Substitutions in a Nanobody Designed Against Glutamate--tRNA Ligase

The target is glutamate--tRNA ligase from Merdimmobilis hominis, possibly a single domain of it.

Target sequence: MDFFDQLPEYETALYVHKKMKTTEEIALDSLKACLPVLETLPVWEETAIHDSMMALVEEKGIKNGQMLWPLRTALSGKPTSPGGAIELADILGREESIRRINKGIELLEKC

Starting nanobody, numbered sequentially along the chain: QVQLVESGGGLVQPGRSLRLSCAASGYSIEMYSAAWYRQAPGKQRELVASIDDVGETEYADSVKGRFTISRDNGKNTVYLQMNSLKPEDTAVYYCNVSLRRYWGQGTQVTVSS

Predicted starting complex, target first:
């Protein structure tokens, strides 16, 4: 719950997930892809966020985890969270979610 | 409008197994977290097992090693495999999707001689 109030400091190694086969490079690509989609969402509701991410994953031809793990990491800054990326984005709201995604991109680009 | 339908409950003897299914319709649930909760008479609803959007699982201590949560995204379905059932497992079991947002109506599991 404390990460909802304030994004903790974290290392980009968190973006690496063995099972999802995410790398820091894959994570950066995924965050850059989801950012404009989320920025332009007409309404910020759980189902709208969900539908947009499902469509993006299908369009990119990637597996869910290659989008969801980077997004969840950027939103929580932690190795575990209550629920997944979609639930977190909904709880945080648009402005905070976008700010945290931009922070994740910034960190990953410095690698 | 996610509709969740549980099945697979029933009356079984101690030591036997049951497999619960939670079929979602009207909406894809593959990107959401999912969980099974249970509620015994006179007790609060408690988390039994959860599986998140990337497949990581957690279990209540009382069911670890006996129960397994899984999902089949192709069938839009979440499962709970319950092995080595005990009388203490008797409860109504509820499927949950999206951090307590969507719920099934529950399925009764009774473990008794």
């Amino acid at each position: 719950m404390d990460f909802f109030d304030q994004l903790p400091e974290y290392e980009t190694a968190l973006y690496v997930h063995k099972k999802m086969k995410t790398t820091e490079e894959i994570a950066l690509d995924s965050l850059k892809a989801c950012l404009p989609v989320l920025e332009t969402l007409p309404v910020w509701e759980e189902t709208a966020i969900h539908d947009s991410m499902m469509a993006l994953v299908e369009e990119k031809g990637i597996k869910n985890g290659q989008m969801l793990w980077p997004l969840r990491t950027a939103l929580s800054g932690k190795p575990t969270s209550p629920g997944g990326a979609i639930e977190l984005a909904d709880i945080l709201g648009r402005e905070e979610s976008i700010r945290r995604i931009n922070k994740g991109i910034e960190l990953l680009e410095k690698c | 409008q996610v509709q969740l339908v549980e099945s697979g409950g029933g009356l079984v003897q101690p030591g036997r197994s049951l497999r619960l299914s939670c079929a979602a319709s009207g909406y894809s649930i593959e990107m959401y977290s999912a969980a099974w909760y249970r509620q015994a008479p006179g007790k609060q609803r408690e988390l039994v097992a959860s599986i998140d959007d990337v497949g990581e699982t957690e279990y209540a201590d009382s069911v670890k090693g006996r129960f397994t949560i899984s999902r089949d995204n192709g069938k839009n379905t979440v499962y709970l495999q319950m092995n080595s059932l005990k009388p203490e497992d008797t409860a109504v079991y509820y499927c949950n999707v999206s951090l307590r947002r969507y719920w099934g109506q529950g399925t009764q599991v009774t473990v008794s001689s």

Every structure and binding outcome here comes from computation, and nothing has been measured.

We begin with Y32W in the nanobody's CDR1, where tyrosine rests against target residues E46, H50 and I86. The substitution is predicted to be neutral. Tryptophan keeps those neighbors, reaches T47 and hydrogen-bonds to E46, but the larger ring brings no evident benefit. The starting sequence remains our working design.

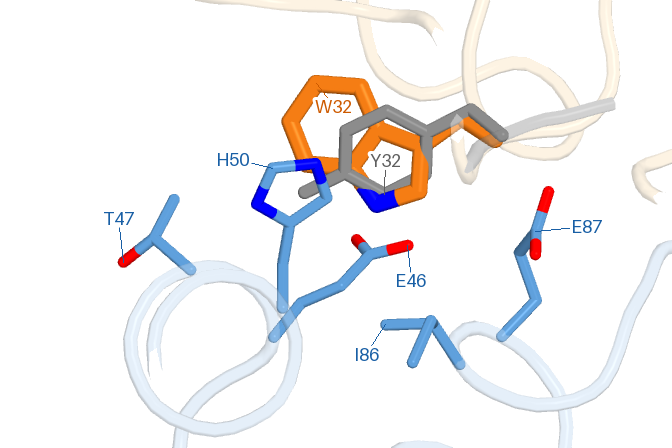
Y32W beside target E46, H50 and I86, with the old side chain gray, the new one orange and the target's residues blue. Here and below, any dashes link polar atoms that lie close in one sampled model; a bond that most other predictions lack is treated as absent in the text.

Y32F removes only the hydroxyl from that same tyrosine. This design ranks about the same, so we leave it aside. Phenylalanine covers the same three target residues plus E87, suggesting that the hydroxyl contributes little.

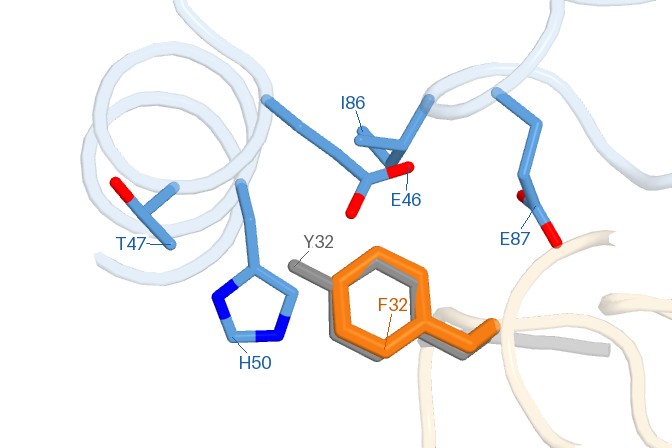
Y32F with target E46, H50, I86 and E87.

Now we combine D53W in CDR2 with S98R in CDR3. D53 forms a salt bridge with target R72, hydrogen-bonds to the A85 backbone and touches L68 and G84, while S98 hydrogen-bonds to target E46. The predicted effect is strongly negative, and no reliable complex emerges. Losing the salt bridge or crowding two small sites could each be responsible.

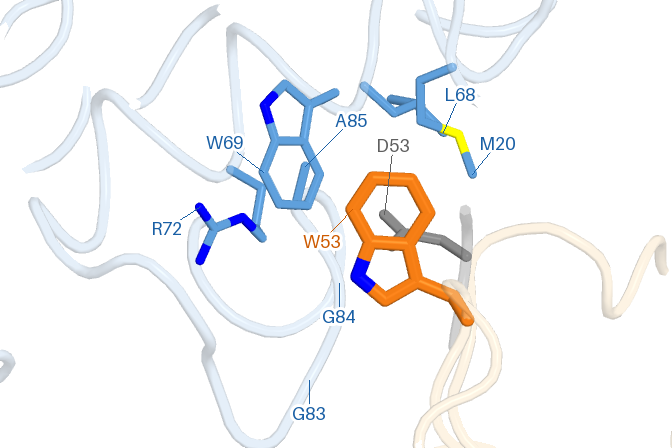
D53W near target L68, R72, G84 and A85.

Next come Y27F and L99E. Y27, in CDR1, lies against target T47, H50 and D51 and hydrogen-bonds to all three; L99, in CDR3, covers target P82, G83 and E87. The pair ranks far worse, with no dependable binding geometry. Phenylalanine lacks the hydrogen-bonding hydroxyl, and glutamate would bring negative charge beside E87, so we have two suspects.

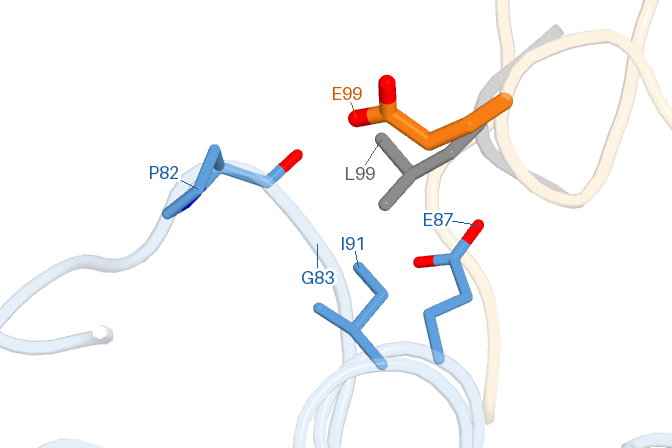
L99E near target P82, G83 and E87.

M31F changes a CDR1 methionine nestled among target M53, M54, V57, N64 and L68, and R100G changes a CDR3 arginine with no consistent target contact. Together they are predicted to be highly deleterious, and the nanobody's placement becomes uncertain. A rigid ring may not fit where methionine bends, or glycine may loosen CDR3.

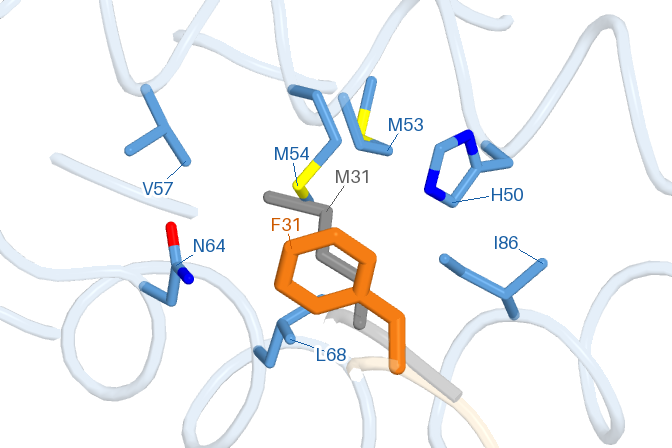
M31F among target M53, M54, V57, N64 and L68.

Consider S28G with D52E. The backbone of S28 hydrogen-bonds to target H50 and its side chain is free to sit near M54, while D52 in CDR2 makes another salt bridge to target R72. This design underperforms badly in silico. Glycine only grazes H50, and the longer glutamate bonds to the target's S81 backbone instead of R72. Binder D53 loses its bridge too, and Y27 loses some contacts. Preserving charge does not necessarily preserve geometry, though glycine may share the blame.

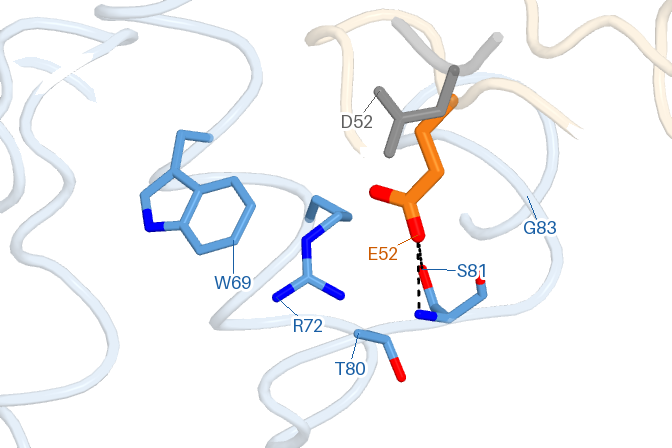
D52E with target R72 and S81.

S98D alone replaces the serine that hydrogen-bonds to target E46. The result is expected to be a much weaker binder, and it has no trustworthy docked structure. The likely cause is repulsion, since a hydrogen-bond donor becomes a negative charge near target E46 and E87.

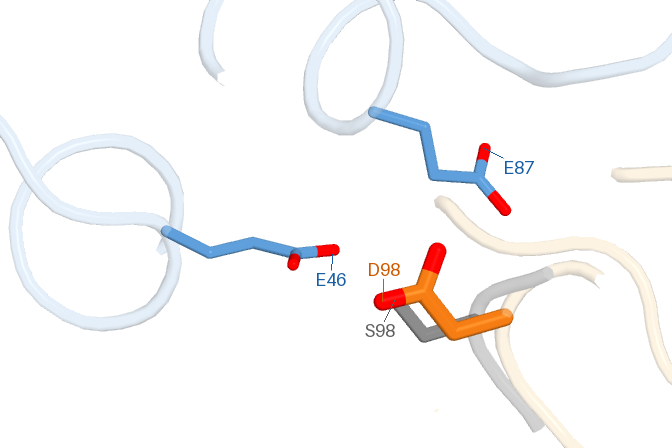
S98D near target E46 and E87.

We turn to S33T and E58K. S33, in CDR1, touches target G83 and hydrogen-bonds to E87 through both backbone and side chain; E58, in CDR2, has no regular partner. The combination ranks better and becomes the working design. Threonine keeps both E87 bonds and adds one to the target's G84 backbone, while lysine just brushes S81. The extra bond may help, as may a more positive charge against an acidic target, but we cannot separate the two.

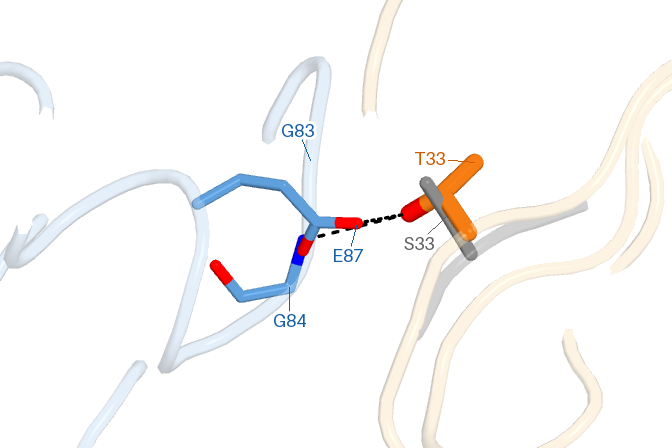
S33T with target G83, G84 and E87.

On this background, Y27L and M31S replace the tyrosine bonded to target T47, H50 and D51 and the methionine in the hydrophobic patch around target M54. The predicted effect is sharply negative. Leucine finds no lasting contact, and serine offers only a hydrogen bond to H50. Two broad contact surfaces disappear together, which probably explains the drop.

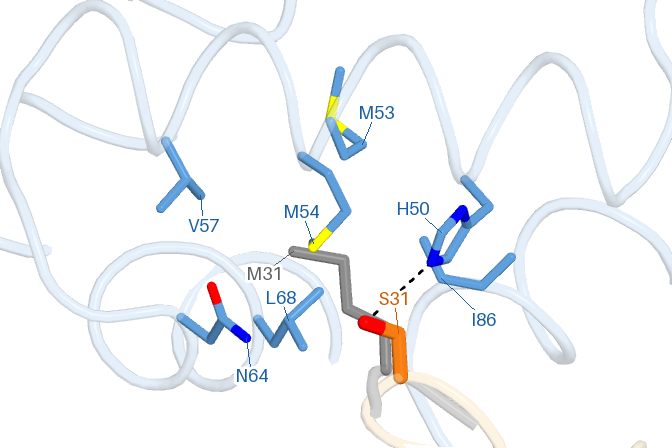
M31S with target H50, M53, M54 and L68.

T33I alters the threonine bonded to target G84 and E87, and Y102E alters a CDR3 tyrosine that lies against target E46 and hydrogen-bonds to it. This design ranks far below the working design. Isoleucine touches G83 and G84 without threonine's hydrogen bonds, and the glutamate disengages, perhaps repelled by E46. Binder S98 and L99 pick up bonds to E87, but Y27 loses its hold on H50, suggesting a shifted interface.

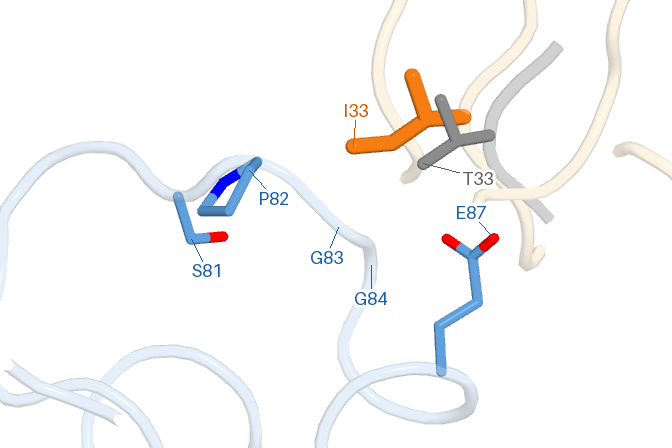
T33I near target G83, G84 and E87.

Within CDR3 we try L99M and R101N. L99 covers target P82, G83 and E87, while R101 leans on target E46 and forms a salt bridge with D90. The pair underperforms in silico. Methionine keeps leucine's contacts and adds I91, and asparagine hydrogen-bonds to E46, but the salt bridge is gone, as are the E46 bonds from binder Y32 and Y102. Losing positive charge here is a plausible, unisolated cause.

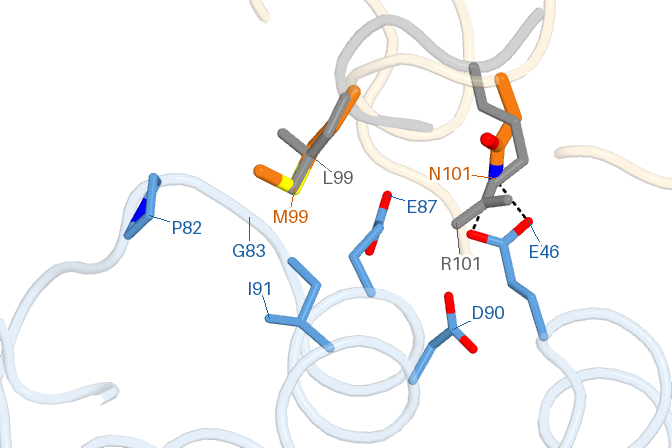
L99M and R101N with target E46, P82, E87, D90 and I91.

M31G and L99N change the hydrophobic side chains facing the target's M54 patch and P82 loop, respectively. They are predicted to be deleterious. Glycine hardly reaches M54, L68 and I86, and asparagine only skims E87. Binder E30 gains contacts with H50 and N64, apparently too little to replace the lost packing.

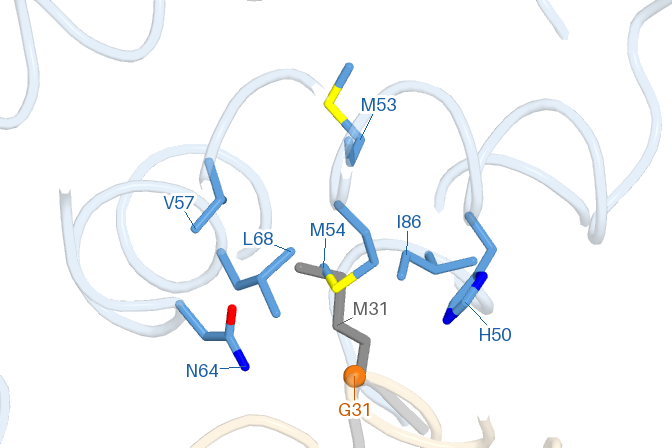
M31G with target M54, L68 and I86.

E30D shortens a CDR1 glutamate that touches target M54 and hydrogen-bonds to N64, while L99S shrinks the leucine over target P82, G83 and E87. We expect a much weaker binder from this pair. Aspartate scarcely reaches N64, and serine exchanges leucine's packing for a hydrogen bond to E87. Binder Y32 and Y102 also lose their E46 bonds. Both replacements may simply be too short.

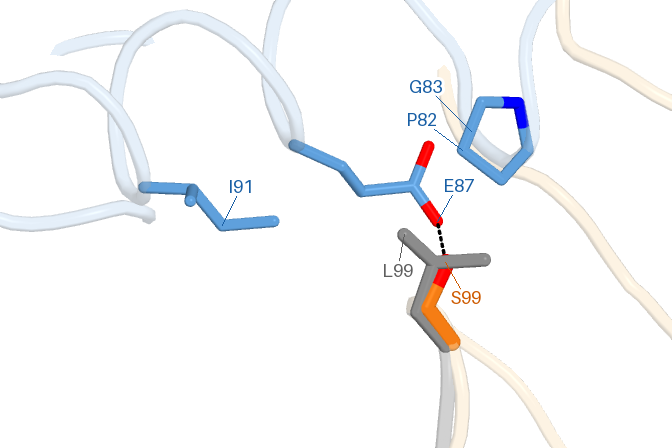
L99S near target P82, G83 and E87.

With Y32L we revisit the tyrosine against target E46, H50 and I86, which in the working design also hydrogen-bonds to E46. The substitution is predicted to be beneficial, and we carry it forward with T33 and K58. Leucine keeps H50 and I86 but releases E46. Binder Y27 now touches and hydrogen-bonds to E46, giving up its bond to D51, and the S28 backbone bonds to H50. Since tryptophan and phenylalanine made no difference earlier, a smaller hydrophobic side chain may help by letting CDR1 settle differently.

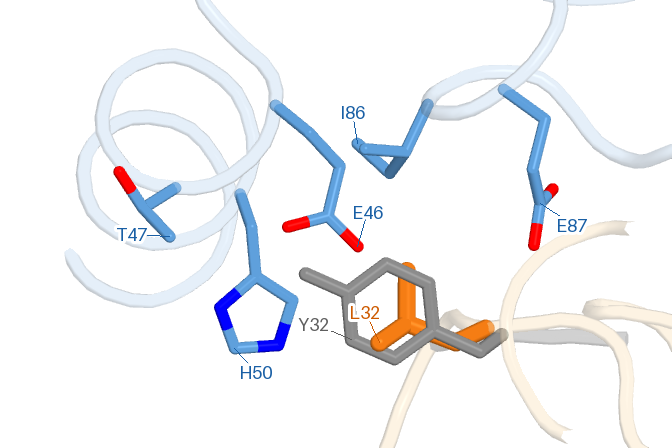
Y32L with target E46, H50 and I86.

D53V and L99K replace the aspartate paired with target R72 and the leucine on the target's P82 loop. The design ranks much worse and yields no credible binding arrangement. Valine cannot form the salt bridge, and lysine, despite nearby E87, may substitute poorly for leucine's packing. Either could matter.

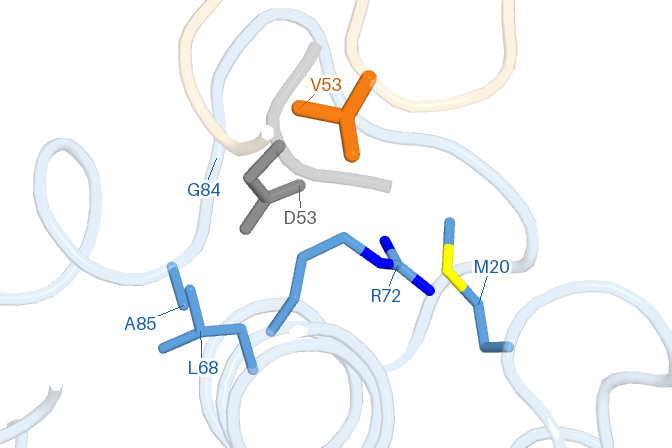
D53V near target L68, R72 and A85.

Then we pair M31A, at the methionine spanning the target's M54 patch, with K58I, at the lysine that brushes target S81. The predicted effect is negative. Alanine retains only M54 of five neighbors, and isoleucine makes no persistent contact. The emptied patch is the more obvious explanation, although the lost charge could contribute.

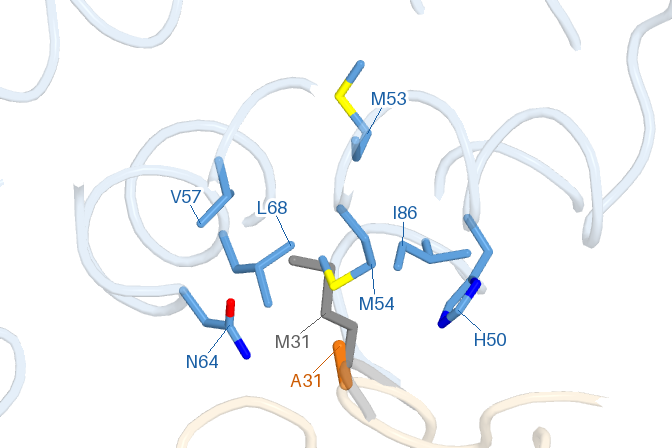
M31A among target M53, M54, V57, N64 and L68.

L32Y restores tyrosine where leucine touches target H50 and I86, and Y102N replaces the tyrosine bonded to target E46. This design underperforms by a wide margin in silico. Y32 again lies against E46, binder Y27 loses E46 and its packing on T47, and N102 has no stable partner. The reversal undoes a predicted gain, and removing the ring at 102 probably adds to the cost.

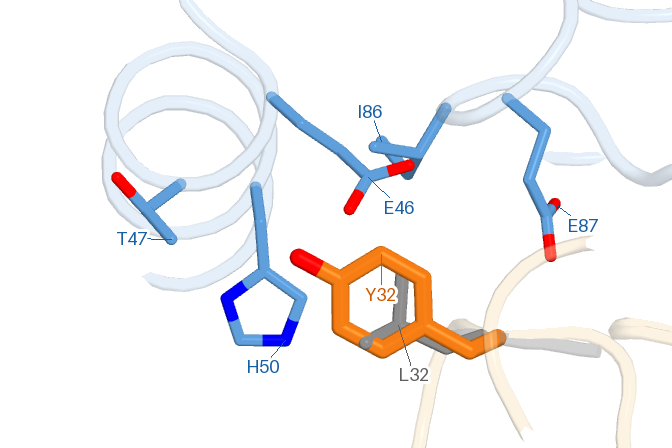
L32Y with target E46, T47, H50 and I86.

E30Y and M31H change neighbors in CDR1. E30 touches target M54 and hydrogen-bonds to H50 and N64, while M31 fills the adjacent hydrophobic patch. The combination is predicted to be severely deleterious. Tyrosine barely meets N64; histidine bonds to N64 and touches M54 and L68, but misses M53 and V57. Binder Y27 and L32 also lose contacts with H50, so the two rings may be displacing the loop.

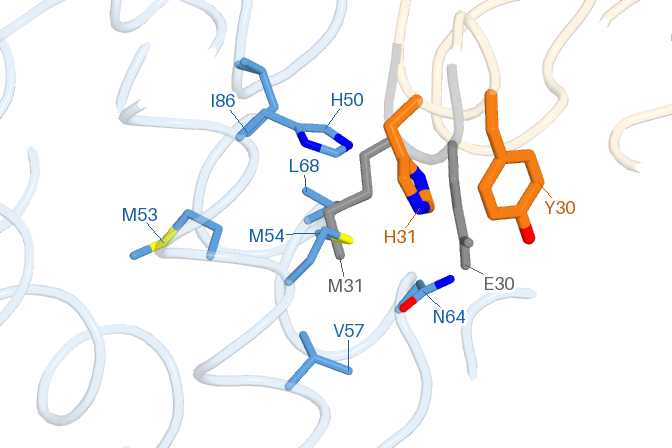
M31H and E30Y with target H50, M54, N64 and L68.

Now take M31S by itself, replacing the methionine among target M53, M54, V57, N64 and L68. It ranks far worse. Serine touches M54 and hydrogen-bonds to N64, leaving the rest uncovered, while binder Y27 loses E46 and S28 loses its H50 bond. Here the loss belongs to position 31 alone, and a polar bond seems a poor exchange for hydrophobic packing. The contacts do not explain why the glycine and alanine designs fall less far.

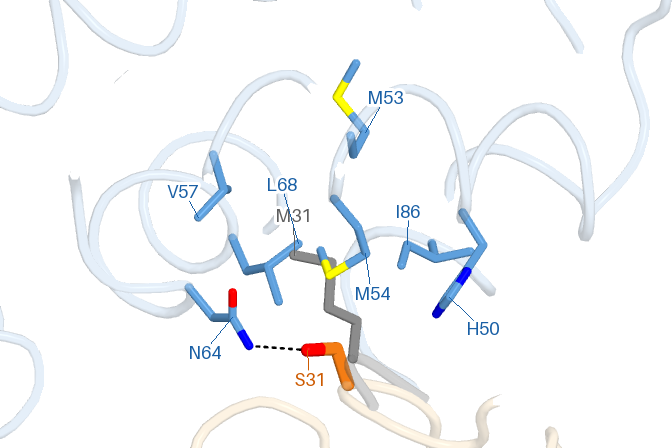
M31S among target M53, M54, V57, N64 and L68.

The best design overall therefore carries Y32L, S33T and E58K. It ranks far better than the start, and its interface is predicted with confidence.

Its sequence is: QVQLVESGGGLVQPGRSLRLSCAASGYSIEMLTAAWYRQAPGKQRELVASIDDVGETKYADSVKGRFTISRDNGKNTVYLQMNSLKPEDTAVYYCNVSLRRYWGQGTQVTVSS

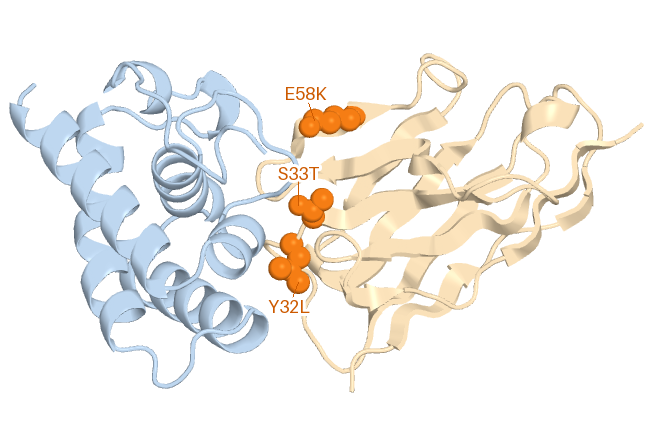
The whole final complex, with the target pale blue, the nanobody pale orange and side chains that differ from the start as orange spheres.

So what does this target want? The predictions favor an interface centered on the binder's CDR1. Position 31 prefers methionine, long and flexible enough to fill the target patch of M53, M54, V57 and L68, and position 32 prefers leucine to tyrosine against H50 and I86. Evidence from paired substitutions also supports Y27 along the target's E46 to H50 stretch, E30 reaching N64, and a small hydroxyl side chain at 33 for E87, with threonine favored alongside K58.

In CDR2, the predictions favor keeping the short acids D52 and D53 facing target R72. In CDR3, they favor L99 on the target's P82 loop, with neutral or positive hydrogen-bond donors, S98, R101 and Y102, facing target E46 and D90. They argue against adding negative charge near E46 and E87, placing small, polar or aromatic residues at 31, and trading hydrophobic packing for a lone hydrogen bond.